The target is a thioesterase from Pseudomonadota.

Target sequence: MSDAYKTYQGVIYPWHCDHMGHMNVMHYVGKFDEATWSLFSDMGLTGRRMRDEQKGMVAVEQNIQYKGELMAGDVVSVHSEIVKLTDKSATFRHEMRNVETGSIAAITTMTGLYFDRAARKAINLPDDIKAKLQDML

Starting nanobody, numbered sequentially along the chain: EVQLVESGGGLVQAGESLRLSCAASGSSIEGLGVGWYRQPPGKQREGVAAILTTGTPIYAESVKGRFAISKANAKNTVYLQMNSLRPEDTAVYYCKVRRGNTAYWGQGTQVTVSS

Predicted starting complex, target first:
Amino acid sequence: MSDAYKTYQGVIYPWHCDHMGHMNVMHYVGKFDEATWSLFSDMGLTGRRMRDEQKGMVAVEQNIQYKGELMAGDVVSVHSEIVKLTDKSATFRHEMRNVETGSIAAITTMTGLYFDRAARKAINLPDDIKAKLQDML
Amino acid sequence: EVQLVESGGGLVQAGESLRLSCAASGSSIEGLGVGWYRQPPGKQREGVAAILTTGTPIYAESVKGRFAISKANAKNTVYLQMNSLRPEDTAVYYCKVRRGNTAYWGQGTQVTVSS
Repeated sequence: MSDAYKTYQGVIYPWHCDHMGHMNVMHYVGKFDEATWSLFSDMGLTGRRMRDEQKGMVAVEQNIQYKGELMAGDVVSVHSEIVKLTDKSATFRHEMRNVETGSIAAITTMTGLYFDRAARKAINLPDDIKAKLQDML
Repeated sequence: EVQLVESGGGLVQAGESLRLSCAASGSSIEGLGVGWYRQPPGKQREGVAAILTTGTPIYAESVKGRFAISKANAKNTVYLQMNSLRPEDTAVYYCKVRRGNTAYWGQGTQVTVSS
């Protein structure tokens, strides 16, 4: 599990946590989103590229399983795999772990659709990005 | 650090079967994502089948129902059972193992399917 492609590592701070001392679910979602963008950047689909080309990746479906609590001071990592790739979309599995304990804190399956912002429609992933994503499998 | 050697390729007739093997050395492949890729003549390398770190197998649409990927951790080996072979399956087949952010590739084995 931890041997998949690492897409995020960070520390849980007190401001991530609710009054019960555990990380709020919104920050699980946020860290998964950061992992997704880090993955795209590593594959060459950077924010700058998408802005310059008037393109985007949009999340169209996400399922999250919360498996363990995280507390201030915990170090977390996210490891990712591509589980499905089509002409216009990619589906990722992200696994969030507590680095110290190795325990799974959350798992998400997320589908992103490649989108032409000017035409406001889904379009095919660029060939170079699709090839890079296939090599990640 | 991980070394991969493919074997089992060859010349076969359409409709026949082959089993490819990918022997790994240097480190265990247990818990790792593993896969088979192929490069048809004059075309880009494409994914064929993979076993995710979860153990879940995935397949390219063109091979679903005909190919089966498996991993024998005790033998540190990945297999690709290829049934009902077609001339379109002709390619150099490569094994890949991913450890973290590093992919390790074999040198490939030729599969040729004649009609």

Every structure, gain and loss described here is a computational estimate, not a measurement.

Thr53Ser/Arg99Tyr sharply diminishes predicted affinity versus the starting nanobody, which serves as the reference until a mutant improves on it. In CDR2, Thr53 hydrogen-bonds to target Glu81 and rests against target Ala4, while Arg99 in CDR3 only grazes target Asp3. Serine keeps the hydroxyl but drops a methyl group, which may loosen the fit, though the mutant has no reliable pose and either substitution could be responsible.

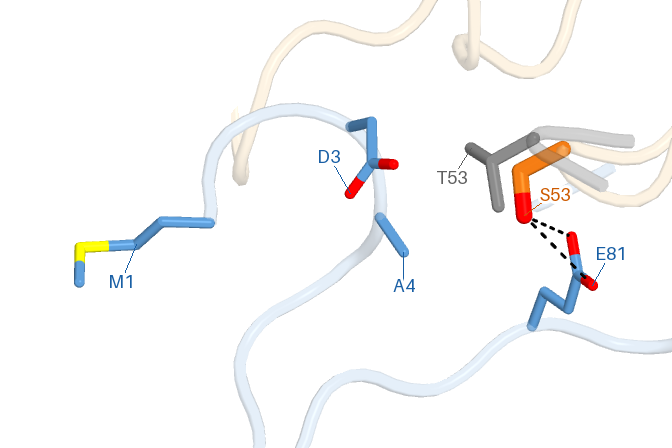
Thr53Ser, with the old side chain in gray, the new one in orange, and target Met1, Asp3, Ala4 and Glu81 in blue. In every panel, a dashed line is a polar contact in that particular model; some don't hold up in repeat predictions, and the text doesn't count them.

Predicted binding by Thr54Ile/Gly100Asn trails that of the reference by a wide margin. Binder Thr54 lies against target Met1 and Arg93, and Gly100 makes a backbone-to-backbone hydrogen bond with target Asp3. A side chain at position 100 may restrict the shape of CDR3, but the mutant cannot be placed with confidence.

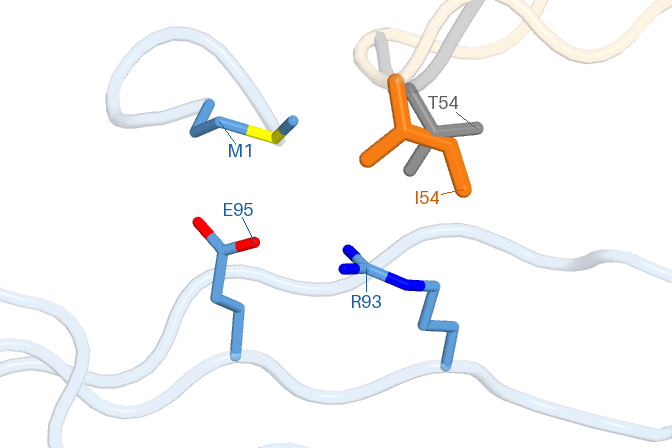
Thr54Ile overlaid on the reference pose, beside target Met1, Arg93 and Glu95.

Computed affinity after Asn101Lys stands below that of the reference. This CDR3 asparagine touches target Tyr5 and hydrogen-bonds to the backbone of target Lys6. Lysine trades a short amide for a long, charged chain, and in this background no dependable pose emerges to show where it goes.

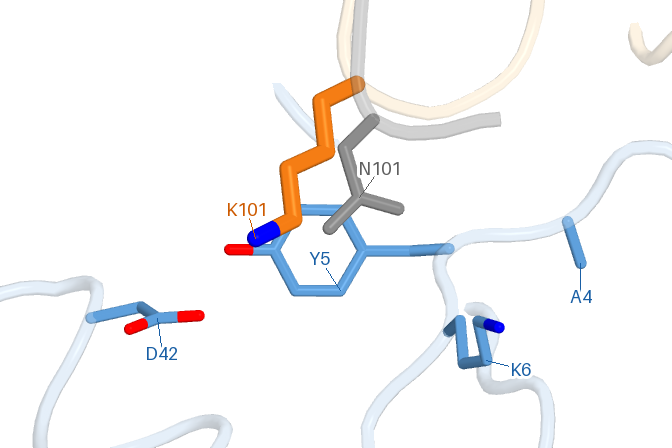
Asn101Lys with target Ala4, Tyr5, Lys6 and Asp42.

Per the model, Leu32Phe/Thr53Ile probably impairs recognition of the target severely. Leu32 in CDR1 originally leans on target Asp3, and phenylalanine adds bulk there. Isoleucine lacks the hydroxyl that Thr53 offers target Glu81, a plausible cost, although the binding geometry is uncertain and the two effects cannot be separated.

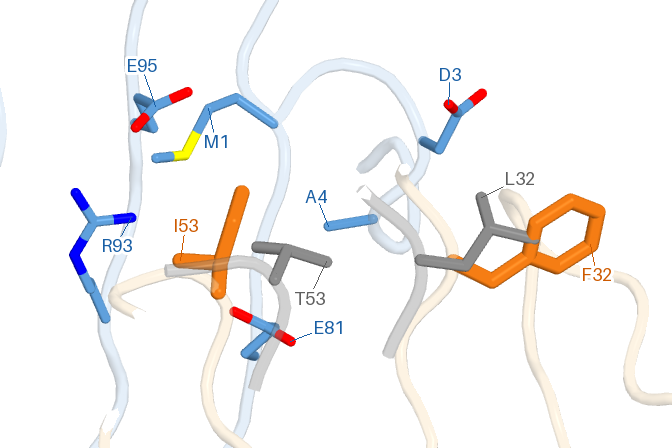
Leu32Phe/Thr53Ile overlaid on the reference pose, near target Asp3, Ala4, Glu81 and Arg93.

Arg98His/Gly100Asp leaves predicted affinity greatly diminished, with no convincing pose. Binder Arg98 reaches from CDR3 to hydrogen-bond with the backbone of target Asp135 and Met136, a distance histidine may not span. Aspartate at position 100 would also bring a negative charge close to target Asp3, where repulsion is possible.

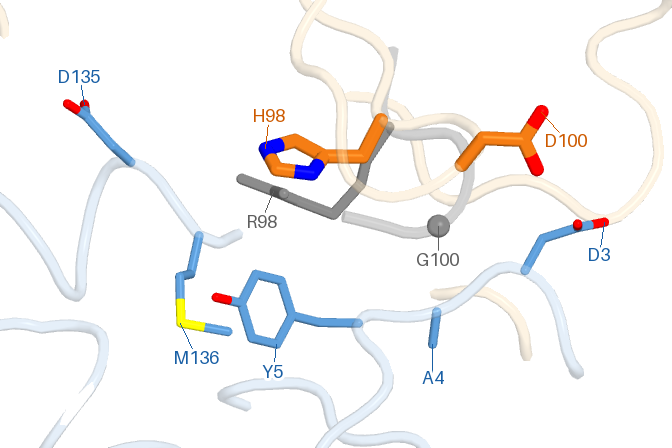
Arg98His/Gly100Asp overlaid on the reference pose, with target Asp3, Tyr5, Asp135 and Met136.

Modelled binding by Leu52Pro falls far behind that of the reference. Leu52 in CDR2 sits against target Glu81 and Val83. Proline shortens the side chain's reach, removes a backbone hydrogen-bond donor and constrains the main chain, so lost packing or a distorted CDR2 could explain why this mutant finds no settled position.

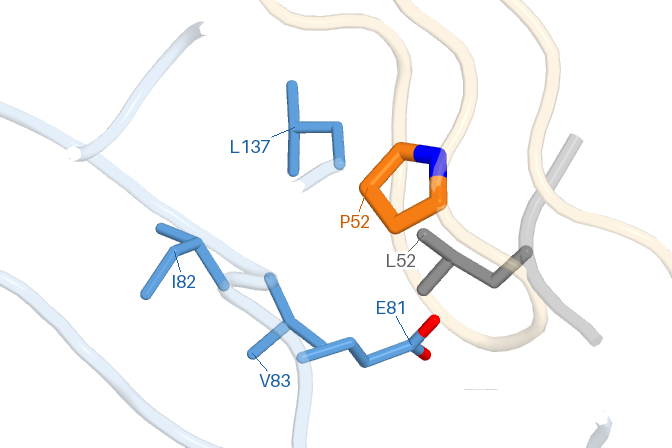
Leu52Pro beside target Glu81, Ile82, Val83 and Leu137.

Expected affinity after Gly33Thr/Thr54Leu stands far below that of the reference. Gly33 in CDR1 only brushes target Glu81, and threonine introduces a branched side chain there. Leucine puts a larger, nonpolar group where Thr54 meets target Met1 and Arg93. Without a trustworthy pose, the contacts cannot assign the loss.

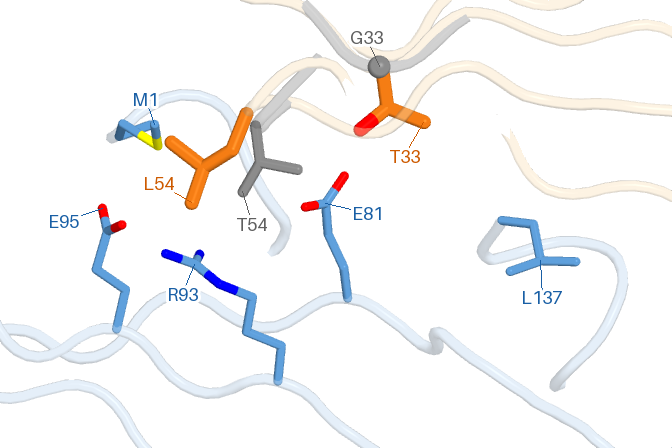
Gly33Thr/Thr54Leu overlaid on the reference pose, near target Met1, Glu81, Arg93 and Leu137.

According to the model, Gly33Pro/Asn101Ser probably weakens recognition a great deal. Proline stiffens the binder backbone near target Glu81, while serine may be too short to reproduce the contacts of Asn101 with target Tyr5 and Lys6. Both ideas are tentative because the complex is poorly defined.

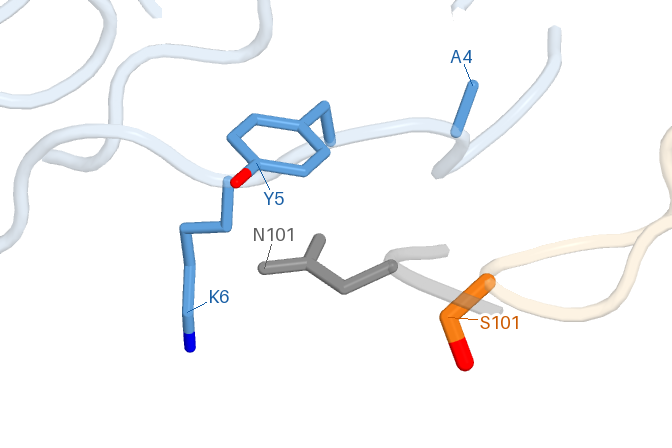
Asn101Ser with target Ala4, Tyr5 and Lys6.

Thr53Tyr/Gly100Thr brings a steep drop in predicted affinity and no credible docking. Tyrosine carries its hydroxyl much farther out than threonine does, probably too far to preserve the side-chain bond to target Glu81. Threonine at position 100 may separately disturb the backbone pairing with target Asp3.

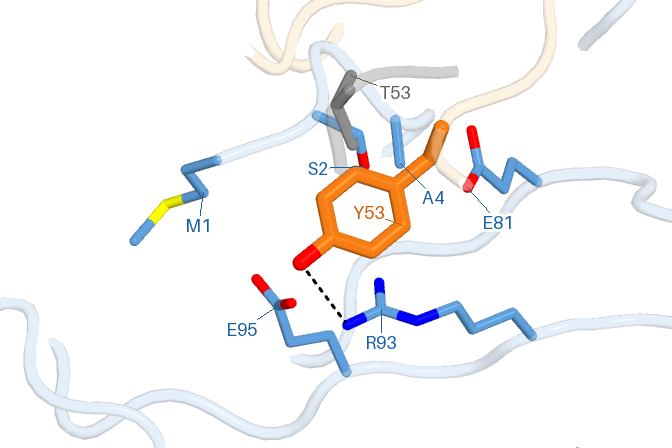
Thr53Tyr among target Met1, Ser2, Ala4, Glu81, Arg93 and Glu95.

Computed binding by Arg98Trp lags far behind that of the reference. A rigid indole replaces the flexible arginine that bonds to the backbone of target Asp135 and Met136. The ring may be hard to accommodate beside the target's C-terminal end, though no firm pose confirms this.

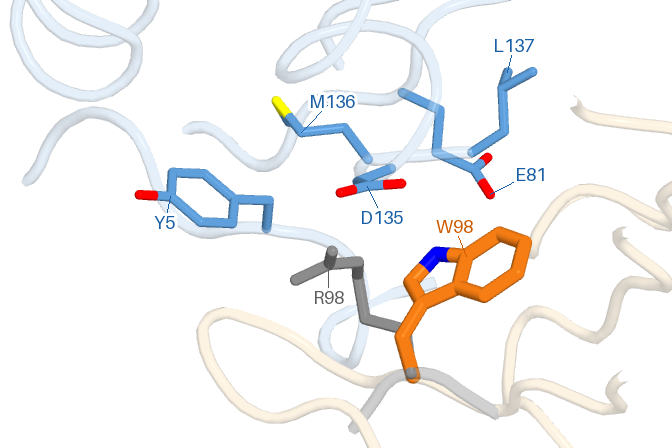
Arg98Trp overlaid on the reference pose, with target Tyr5, Asp135, Met136 and Leu137.

Predicted affinity after Thr54Ile/Asn101Lys lies far below that of the reference, which is still the starting nanobody. The substitutions alter the residues facing target Met1 and Arg93 on one side and Tyr5 and Lys6 on the other, and placement is unreliable. The drop exceeds that for Asn101Lys alone, suggesting that isoleucine suits position 54 less well than the smaller, polar threonine.

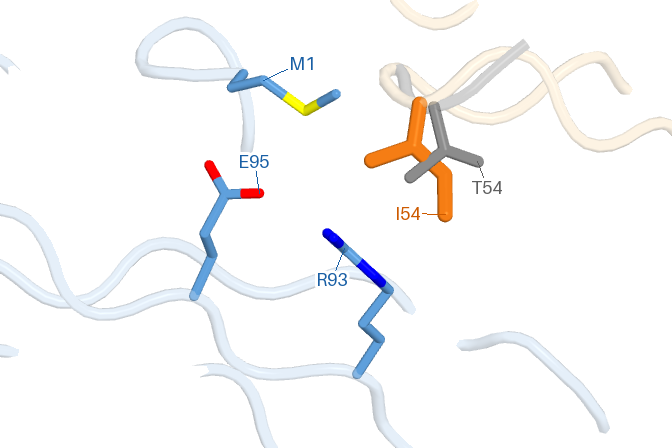
Thr54Ile superimposed on the reference pose, near target Met1, Arg93 and Glu95.

Per the model, Gly33Arg/Leu52Met probably enhances recognition greatly, and this mutant becomes the reference. Where glycine hardly reached the target, Arg33 forms a salt bridge with Glu81, hydrogen-bonds to the backbone of Ile82 and Leu137, and lies against Leu137. Binder Met52 keeps leucine's contacts with target Glu81 and Val83 and extends to Arg93, while framework Tyr37 loses its bond to the backbone of target Gln134. Arginine suits a site offering a carboxylate and backbone carbonyls, and flexible methionine can follow an uneven surface, but the gain belongs to the pair.

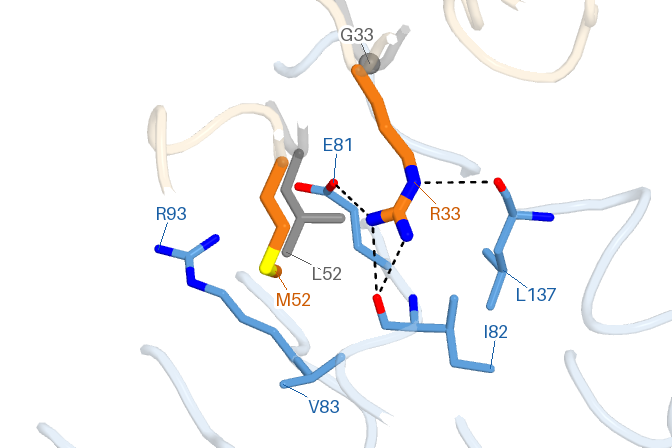
Gly33Arg/Leu52Met with target Glu81, Ile82, Val83, Arg93 and Leu137.

Met52His/Asn101Phe heavily diminishes predicted affinity versus the new reference and leaves the pose in doubt. Histidine places a rigid, polar ring where methionine fits along target Glu81, Val83 and Arg93. Phenylalanine cannot supply asparagine's side-chain hydrogen bond to target Lys6. Either change could account for the loss.

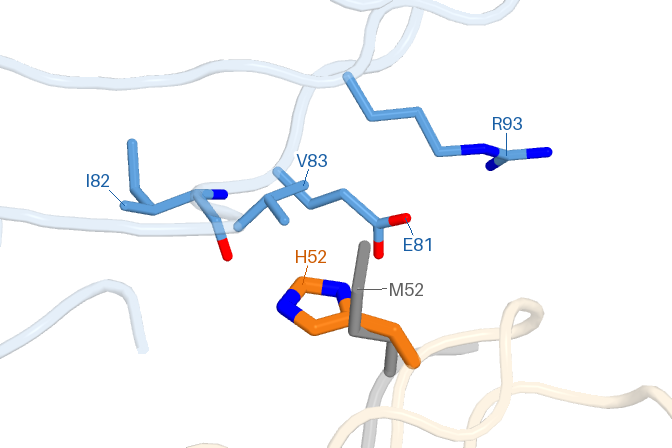
Met52His beside target Glu81, Ile82, Val83 and Arg93.

Modelled binding by Arg98Gln/Asn101Lys surpasses that of the reference, and both substitutions are carried forward. Gln98 gives up the bonds to target Asp135 and Met136 and only skims Tyr5, whereas Lys101 stays against Tyr5 and adds a salt bridge with target Asp42. Binder Arg33 picks up the backbone of target Met136, and binder Tyr37 gains contact with target Asp135 and Leu137, although binder Lys96 loses bonds to the backbone of target Gln134 and Leu137. Since Asn101Lys alone is unfavorable in the starting nanobody, its value appears to depend on Gln98, Arg33 or Met52. One possibility is that removing Arg98 eases crowding of positive charges.

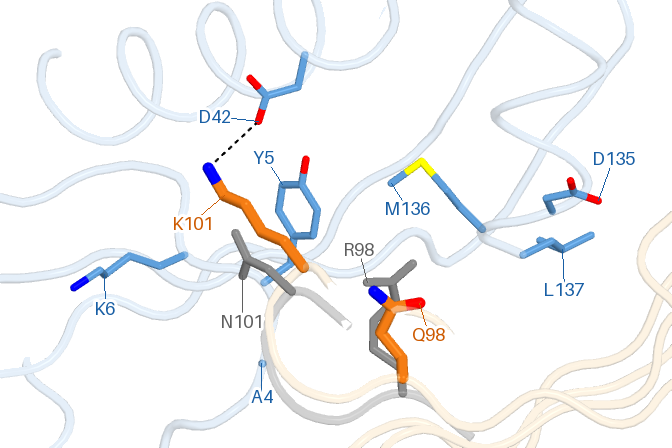
Arg98Gln/Asn101Lys with target Tyr5, Lys6, Asp42, Asp135, Met136 and Leu137.

Computed affinity after Ala103Ser stands above that of the reference, so this mutant takes its place. Neither alanine nor serine at this CDR3 position touches the target consistently, and the contacts do not explain the gain. An indirect effect on the loop is possible.

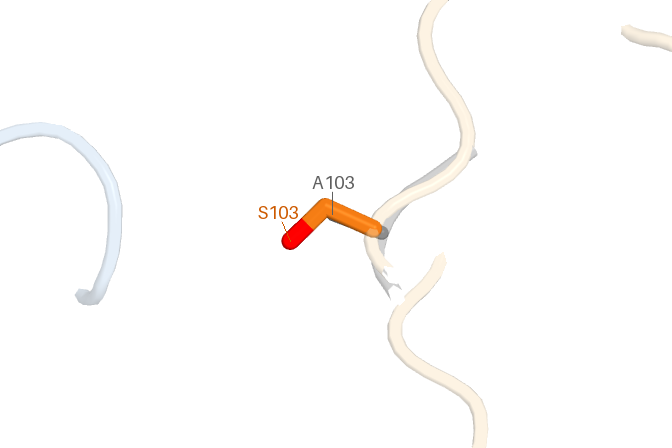
Ala103Ser, with no target residue near enough to be drawn.

The model indicates that Leu32Met probably impairs recognition, and leucine is kept. Leu32 rests against target Asp3, whereas methionine scarcely reaches it. Binder Thr53 gains a hydrogen bond and packing with target Ser2, but these apparently do not compensate for the fit of the branched leucine.

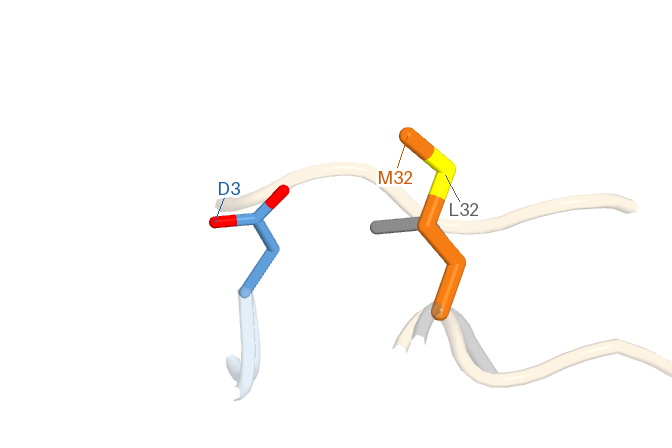
Leu32Met beside target Asp3.

Arg33Ser/Thr53Ile reduces predicted affinity drastically, and no binding mode is well supported. Serine lacks the charge and reach with which Arg33 engages target Glu81 and the backbone of Ile82 and Met136. Isoleucine removes the hydroxyl aimed at the same glutamate. The loss is consistent with Glu81 being an anchor, without isolating either substitution.

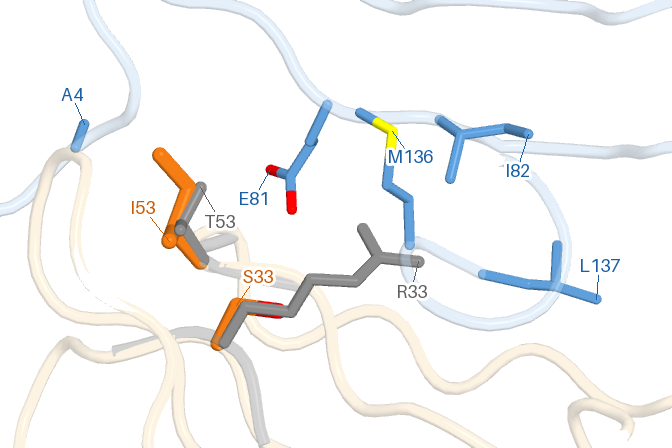
Arg33Ser/Thr53Ile overlaid on the reference pose, with target Glu81, Ile82, Met136 and Leu137.

Predicted binding by Gly100Tyr falls far short of the reference. Tyrosine retains a backbone hydrogen bond to target Asp3 and adds contact with target Tyr5, while binder Arg33 gains packing with target Glu81 and Leu137. The framework, however, loses the Arg45 salt bridge and Trp105 contact with target Asp135, along with the Gly47 backbone bond to target Gln134. The ring may shift the whole nanobody, gaining local contact at the expense of the framework's hold.

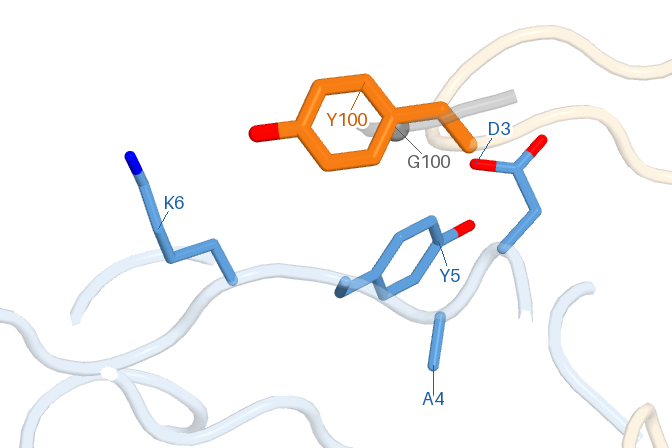
Gly100Tyr with target Asp3, Ala4, Tyr5 and Lys6.

The best design overall is Gly33Arg/Leu52Met/Arg98Gln/Asn101Lys/Ala103Ser, which has a confidently modelled interface and is predicted to bind far better than the starting nanobody.

Final sequence: EVQLVESGGGLVQAGESLRLSCAASGSSIEGLRVGWYRQPPGKQREGVAAIMTTGTPIYAESVKGRFAISKANAKNTVYLQMNSLRPEDTAVYYCKVQRGKTSYWGQGTQVTVSS

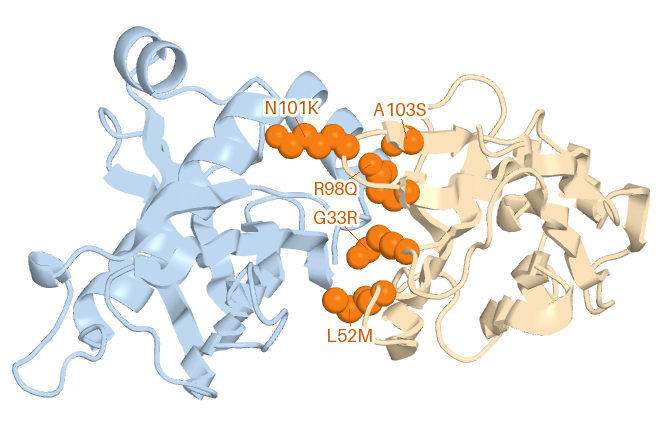
The final complex, with the target in pale blue, the binder in pale orange and the side chains that differ from the start as orange spheres.

The predictions favor a binder that surrounds target Glu81 with complementary groups: a long, positive arginine at position 33, which also reaches the backbone of target Ile82 and Met136, and a threonine hydroxyl at position 53. Beside them, a flexible, nonpolar methionine at position 52 covers target Val83 and Arg93, supported by binder Thr54 and Ile58. Toward the target's N-terminus, the preferred residues are Leu32, Arg99 and Gly100, which meet target Asp3 through packing, a salt bridge and a backbone bond respectively. Lysine at position 101 reaches target Asp42, but is favored only in a design that also carries Gln98, Arg33 and Met52. Serine is preferred to alanine at position 103 despite making no steady contact.

The target's C-terminal residues, from Ala131 to Leu137, are held by binder Lys96 and by framework Tyr37, Gln44, Arg45, Gly47 and Trp105, so loop substitutions should be judged by what happens there too. The predictions disfavor proline at position 52, tryptophan at 98, tyrosine at 100 and, less strongly, methionine at 32. Every mutant replacing Thr53 or Thr54 also fares much worse, although always with a second substitution present, so keeping both threonines is the cautious choice.